Engineer: The target is a nucleic acid-binding protein from Chloroflexota: MNLRYGSLRSCISCGLKVHKDQLLRLVSNAPGEVKLDRTGKHPGRGAYLCNKGECWESGLKKNRLERTLRVNISTVNKNMILQEIAASV

The starting binder is a nanobody: EVQLVESGGGLVQAGGSLRLSCAASGSGYRLQYTRWYRQAPGKQRELVASITSNDTTNYVDSVKGRFTISRDNAENTLYLQMNSLKPEDTAVYYCWDLNPDLDYRSYWGQGTQVTVSS

This is the structural model for those sequences.
């Protein structure tokens, strides 16, 4: 358990602020390629989501991911993200 | 209109089994990214198991080895086989599905009660 405030992140959909290990981290790996960062070590800006369906619906449906990561995200890429996050527990 | 309807809940003694079903209805609607959740009295709703459109399954640790999630695409129905039930499995069980073809809308069922007596 990490007690430092610097380890807290907010879900982009619901705003819940918890330790980053309790959130899914999405990163821009390359232009047109946003992906799940399973290690937490991918360099650059991350977007964080709860592992709950309501947060996925809101995060994928609106431009919150795109705004947070400062990239455009295609429908194909969104579906790849969904497959990755839905496969995590 | 899309509806998810759970069934198969009931009262069962510890060590017993139940099979929950979640039938999806709606013209052209197909289950894709489905999950079972449960909510015990006085507790927050928690994930139990998930299955993706590619049939990748996952379970929370408390149910691994005892519960099996599956989906019958021909019947458009999600299942949860629950074996070796314990009193702590007592909860209302909900199915949930998220559909990318419907602009990532998600849908909840109304829930089915599972009660495990000691």
């Amino acid at each position: 358990m990490n007690l430092r405030y610097g380890s807290l992140r907010s879900c982009i959909s619901c705003g819940l602020k918890v330790h980053k290990d309790q959130l899914l981290r999405l990163v821009s790996n390359a232009p047109g390629e946003v992906k799940l960062d399973r290690t937490g070590k991918h360099p650059g800006r991350g977007a964080y989501l709860c592992n709950k369906g309501e947060c996925w619906e809101s995060g994928l449906k609106k431009n919150r991911l795109e705004r947070t990561l400062r990239v455009n995200i295609s429908t194909v890429n969104k579906n790849m993200i969904l497959q990755e996050i839905a496969a995590s527990v | 209109e899309v509806q998810l309807v759970e069934s198969g809940g009931g009262l069962v003694q510890a060590g017993g089994s139940l099979r929950l079903s979640c039938a999806a209805s709606g013209s052209g609607y197909r289950l894709q990214y489905t999950r079972w959740y449960r909510q015990a009295p006085g507790k927050q709703r928690e994930l139990v198991a998930s299955i993706t459109s590619n049939d990748t399954t996952n379970y929370v640790d408390s149910v691994k080895g005892r519960f099996t999630i599956s989906r019958d695409n021909a019947e458009n129905t999600l299942y949860l086989q629950m074996n070796s039930l314990k009193p702590e499995d007592t909860a209302v069980y909900y199915c949930w599905d998220l559909n990318p073809d419907l602009d990532y809308r998600s849908y909840w069922g109304q829930g089915t009660q599972v009660t495990v007596s000691s």

Where do they meet?

Analyst: Mostly along two helical stretches of the target, G53 to K61 and K78 to A87, plus its loop residues N51, S88 and V89. The binder's CDR2 lies near target Q83 and A87, while CDR1 and CDR3 reach both stretches. Numbering is sequential along each chain, not an antibody scheme. Every structure here is modelled, and every outcome is a prediction from that modelled interface, not a measurement.

Engineer: With the start as the reference, what about Y to F at position 33 and T to I at position 56?

Analyst: The pair is computed to be neutral, so the reference stays. In CDR1, F33 still lies against target L82, Q83 and A86, but lacks the hydroxyl that hydrogen-bonds to Q83. In CDR2, I56 gains contact with target A87. Binder S53 picks up a bond to target Q83, and binder R35 loses one to the target's S88 backbone, so gains and losses may cancel.

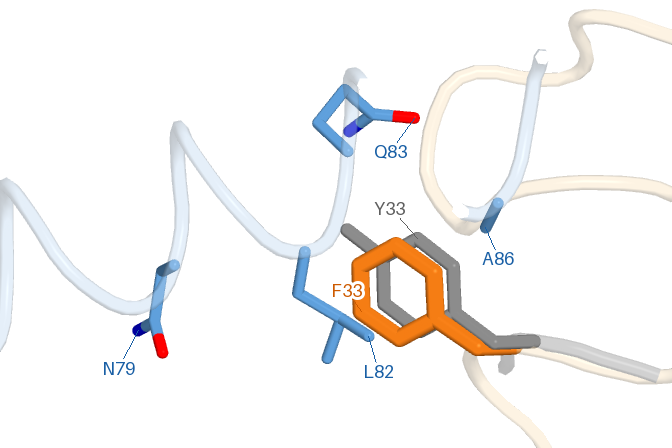
Y to F at position 33, with the old side chain gray, the new one orange, and target N79, L82, Q83 and A86 blue. Each close-up shows one of several predicted models, with close polar atoms joined by dashes; the discussion ignores those that don't recur across predictions.

Engineer: And Y to L at position 33 with S to K at position 106?

Analyst: That is computed to be strongly unfavorable, with no reliable placement of the binder. It removes the ring covering target L82, Q83 and A86, along with the small CDR3 side chain bonded to target E57. Either substitution could be responsible.

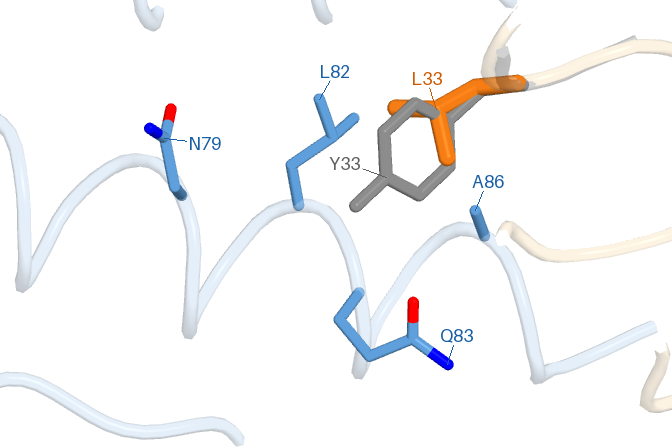
Y to L at position 33, overlaid on the reference pose near target L82, Q83 and A86.

Engineer: What about T to N at position 52 with N to H at position 54?

Analyst: This CDR2 variant is computed to be unfavorable. Binder T52 bonds to target Q83 and rests against A86 and A87, whereas N52 only grazes Q83. Binder H54 adds a bond to that glutamine, apparently too little to compensate.

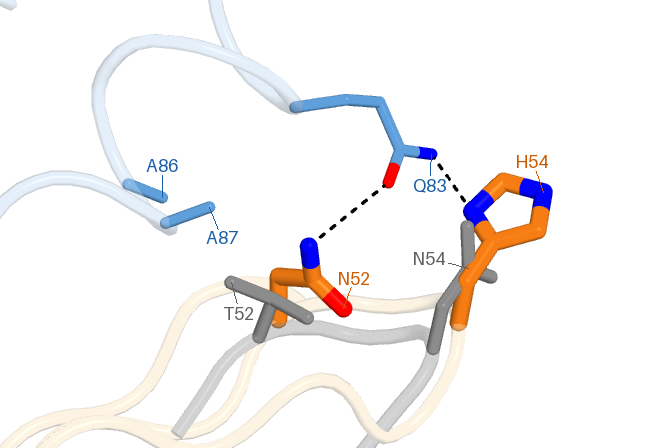
T to N at position 52 and N to H at position 54, beside target Q83, A86 and A87.

Engineer: How does S to A at position 53 fare with S to N at position 106?

Analyst: Together they are computed to be favorable, and the variant becomes the reference. Binder A53, like the serine, hardly reaches target Q83, and N106 keeps both hydrogen bonds to target E57. The differences lie elsewhere: binder R35 bonds to the target's A86 backbone, binder T56 bonds to target Q83, and binder R105 replaces L98 against target E57. That rearrangement may explain the gain, but neither substitution can take sole credit.

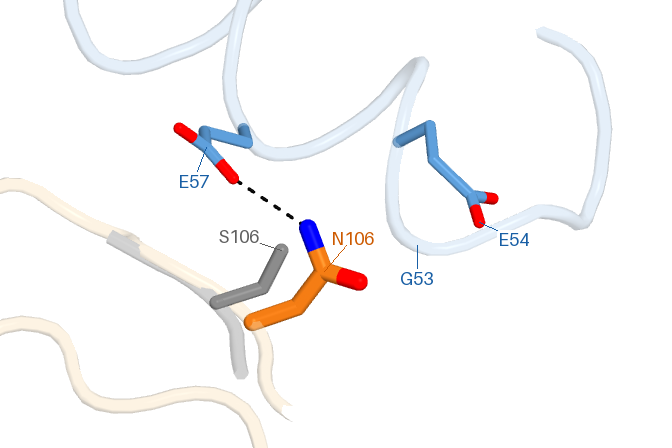
S to N at position 106, with target G53, E54 and E57.

Engineer: What does D to S at position 103 do?

Analyst: Its computed effect is neutral, and it is not kept. Both CDR3 side chains touch target K61, suggesting that a negative charge is dispensable even beside this lysine.

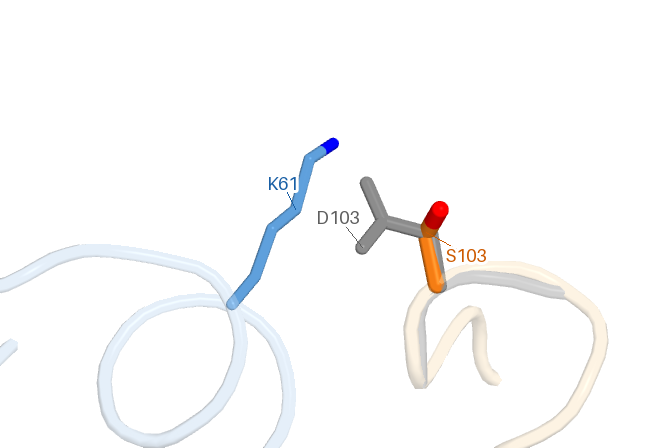
D to S at position 103, beside target K61.

Engineer: Take S to M at position 50 with N to S at position 106.

Analyst: The combination is computed to be unfavorable. In CDR2, S50 only skims target A86, while M50 spreads across target A86 through V89. Binder S106 still bonds to target E57, and binder Y33 and L98 regain contacts. However, binder R35, T56 and W108 lose bonds to target N51, Q83 and E54, respectively. Those losses may outweigh the added packing, though the substitutions cannot be separated.

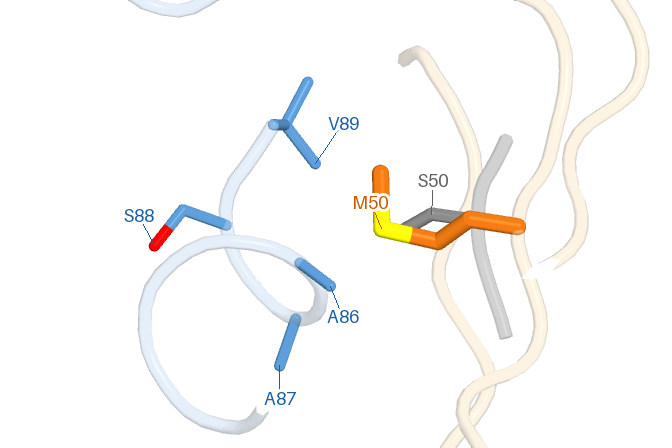
S to M at position 50, with target A86, A87, S88 and V89.

Engineer: And P to L at position 100?

Analyst: It is computed to be highly unfavorable, leaving no dependable pose. Binder P100 sits against target L82. Leucine is also hydrophobic, so the missing ingredient may be proline's compact shape or its restraint on the CDR3 backbone.

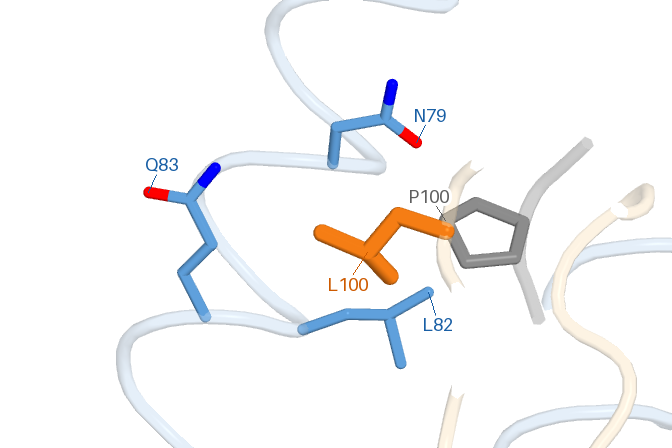
P to L at position 100, near target N79, L82 and Q83.

Engineer: What about N to D at position 54 with Y to K at position 104?

Analyst: This variant is computed to be strongly unfavorable, and its placement is uncertain. In the reference, binder N54 bonds to target Q83, while Y104 in CDR3 contacts target L60, K61 and L82 and bonds to N79. Lysine would put positive charge among leucines and lysines, a plausible mismatch, but the aspartate may contribute too.

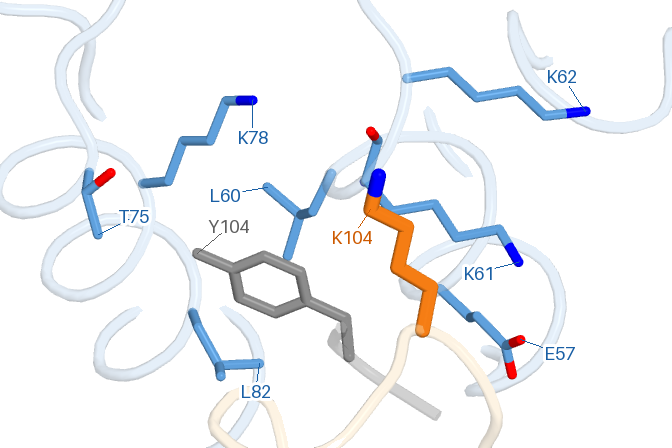
Y to K at position 104, overlaid on the reference pose near target L60, K61, K78 and L82.

Engineer: And Y to W at position 104, alone?

Analyst: That too is computed to be very unfavorable, with no trustworthy pose. Aromatic character seems insufficient: the larger indole may not fit where tyrosine lies between target L60, K61 and L82.

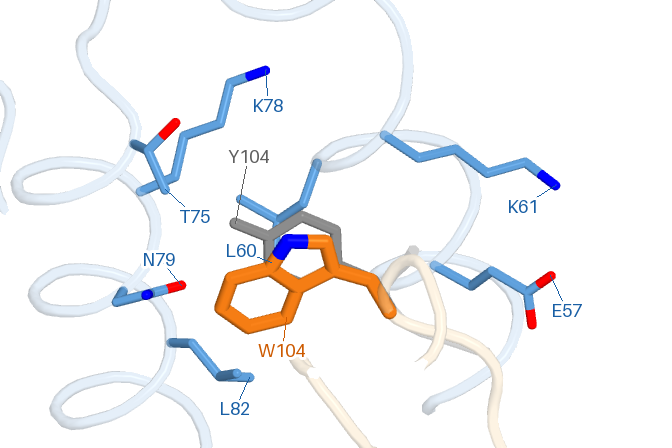
Y to W at position 104, overlaid on the reference pose near target L60, K61, N79 and L82.

Engineer: How about Y to D at position 33 with R to K at position 105?

Analyst: The computed outcome is strongly unfavorable, and no clear binding mode emerges. Aspartate replaces a ring with a charge beside the target's nonpolar L82 and A86. That looks harsher than exchanging one positive CDR3 residue for another beside target E57, but neither change is isolated.

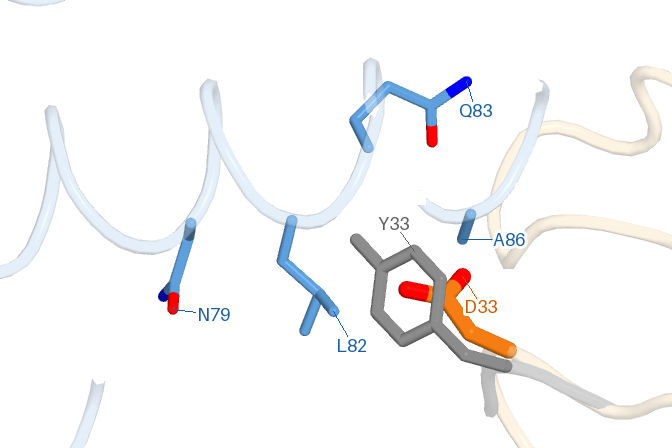
Y to D at position 33, overlaid on the reference pose near target L82, Q83 and A86.

Engineer: What does Y to F at position 59 give?

Analyst: It is computed to be neutral, leaving the reference unchanged. Either CDR2 ring only brushes target V89, so the hydroxyl probably contributes little.

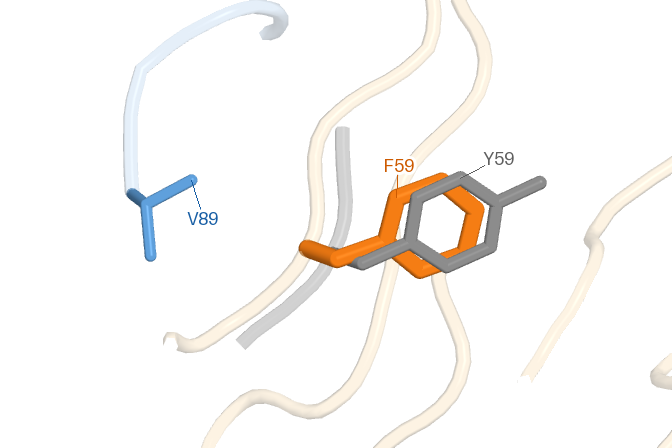
Y to F at position 59, beside target V89.

Engineer: Consider S to V at position 50 with A to S at position 53.

Analyst: This pair is computed to be favorable and becomes the reference. Binder V50 meets target A87 and V89, where serine made little contact. The restored S53 remains marginal at target Q83, and binder R35 loses its bond to target N51. A compact hydrophobic side chain plausibly suits this nonpolar patch, though valine's contribution is not isolated.

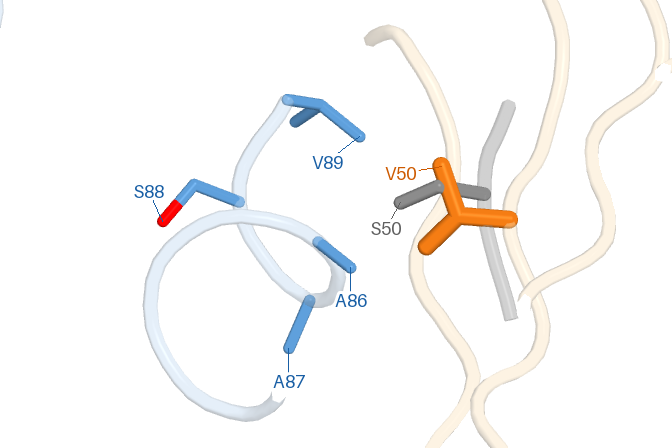
S to V at position 50, with target A86, A87, S88 and V89.

Engineer: And N to Y at position 106?

Analyst: The substitution is computed to be highly unfavorable. Instead of bonding to target E57, binder Y106 contacts target V18 and Q22, outside the site. Binder R105 and W108 also lose target E57 and E54, respectively. The bulky ring may be incompatible with the earlier pose.

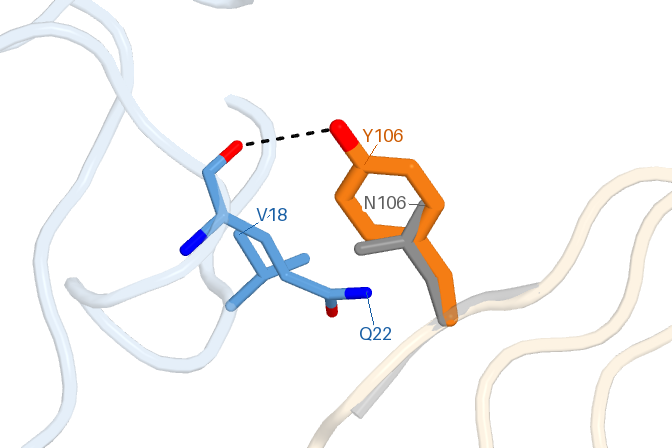
N to Y at position 106 near target V18 and Q22, with the reference binder overlaid on the variant's pose.

Engineer: What about Y to T at position 59 with Y to F at position 104?

Analyst: They are computed to be unfavorable together. Binder position 59 stays marginal at target V89. Binder F104 adds contacts with target E57 and K78 but cannot bond to N79. The cost could come from that missing hydroxyl or from removing the ring at 59; the contacts do not settle it.

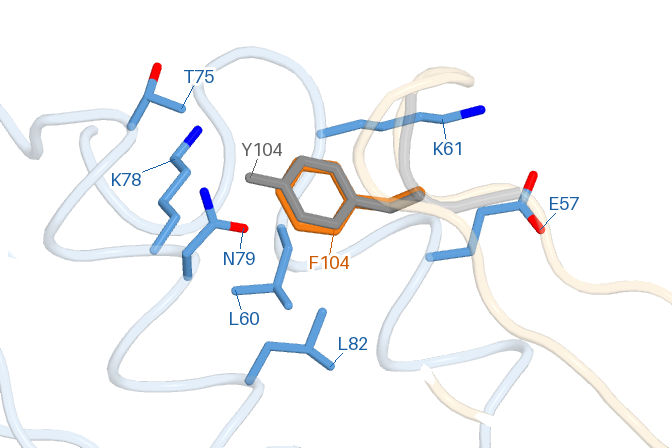
Y to F at position 104, among target E57, L60, K61, K78, N79 and L82.

Engineer: How does D to W at position 103 fare?

Analyst: It is computed to be strongly unfavorable, without a credible pose. Since serine is tolerated here beside target K61, tryptophan's bulk is a likelier cause than the lost charge.

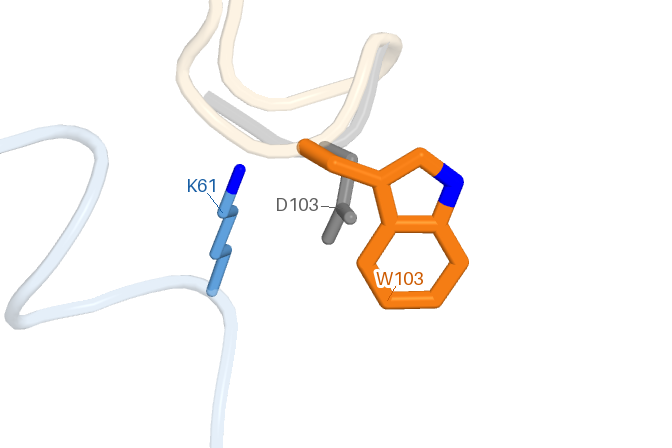
D to W at position 103, overlaid on the reference pose beside target K61.

Engineer: And T to S at position 34?

Analyst: That is computed to be favorable, giving a new reference. Neither CDR1 residue touches the target consistently, so the effect is presumably indirect. Neighboring Y33 regains its bond to target Q83, and binder R35 bonds to target N51 and the I85 backbone. Meanwhile, binder N54 and T56 lose bonds to target Q83, and binder Y104 loses its bond to target N79. Removing a methyl group may let CDR1 settle better.

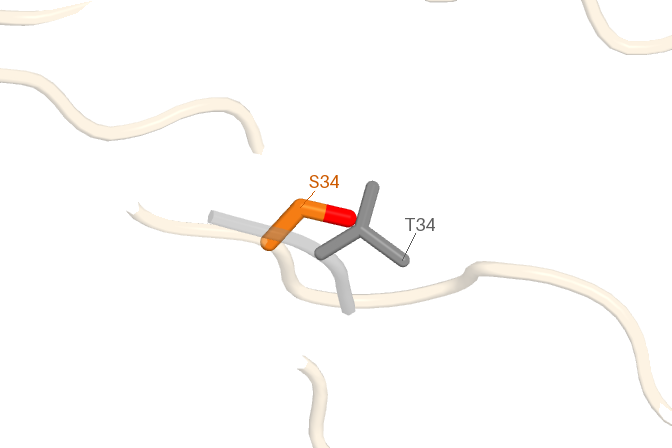
T to S at position 34, with no target residue close enough to draw.

Engineer: What about L to D at position 98 with D to S at position 103?

Analyst: The variant is computed to be very unfavorable and cannot be placed reliably. The substitution at 103 is neutral alone on an earlier reference, which points to position 98. There, the CDR3 leucine covers target W56 and L82, where burying a carboxylate would probably be costly.

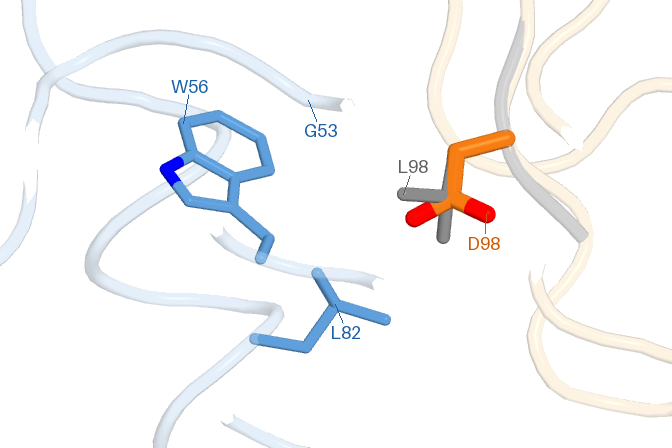
L to D at position 98, overlaid on the reference pose near target G53, W56 and L82.

Engineer: And N to D at position 106?

Analyst: Despite the similar size, it is computed to be strongly unfavorable. Binder N106 bonds to target E57, whereas D106 holds no lasting contact. Binder R35, D103 and W108 also lose interactions with target S88, K61 and E54, respectively. Aspartate lacks the amide's hydrogen-bond donor and probably repels the target glutamate.

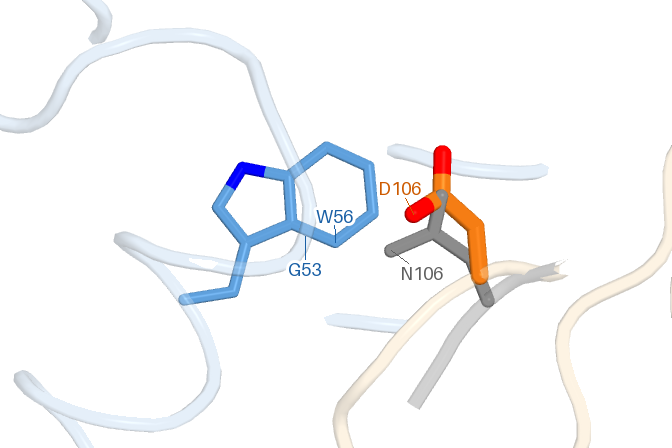
N to D at position 106 near target G53 and W56, with the reference binder overlaid on the variant's pose.

Engineer: Which design is best overall?

Analyst: The one carrying T to S at position 34, S to V at position 50 and S to N at position 106. It is computed to be far more favorable than the start, with a confidently predicted interface: EVQLVESGGGLVQAGGSLRLSCAASGSGYRLQYSRWYRQAPGKQRELVAVITSNDTTNYVDSVKGRFTISRDNAENTLYLQMNSLKPEDTAVYYCWDLNPDLDYRNYWGQGTQVTVSS

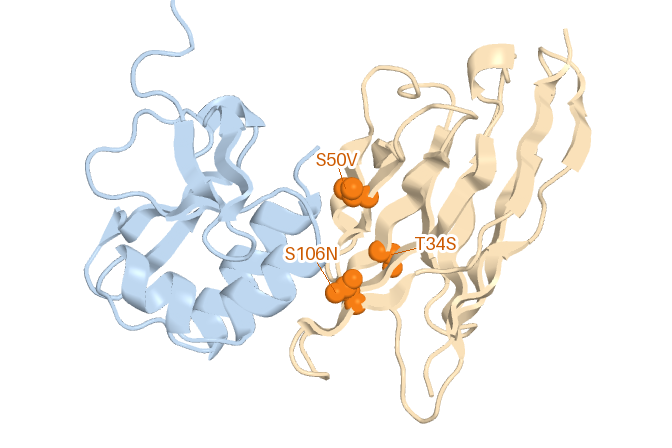
The final complex, with the target pale blue, the binder pale orange, and side chains that differ from the start as orange spheres.

Engineer: What does this target want from a binder?

Analyst: The predictions favor well-fitted nonpolar side chains over target W56, L60 and L82, supplied by binder Y33, W96, L98, P100 and Y104. Binder V50 and framework L47 extend that cover to target A87 and V89.

Around this core they favor hydrogen bonds: binder Y33, T52 and S53 to target Q83, binder R35 to target N51, and binder R35 and N58 to the backbone near the target's C-terminus. Binder N106 and W108 offer neutral donors to the target's acidic E57 and E54. Serine at binder position 34 appears to help indirectly.

On the binder, the predictions argue against negative charge at 106 and probably 98, bulkier rings at 103, 104 or 106, and leucine in place of P100. Losing the ring at 33 or the threonine at 52 also looks risky, though that evidence comes only from paired substitutions.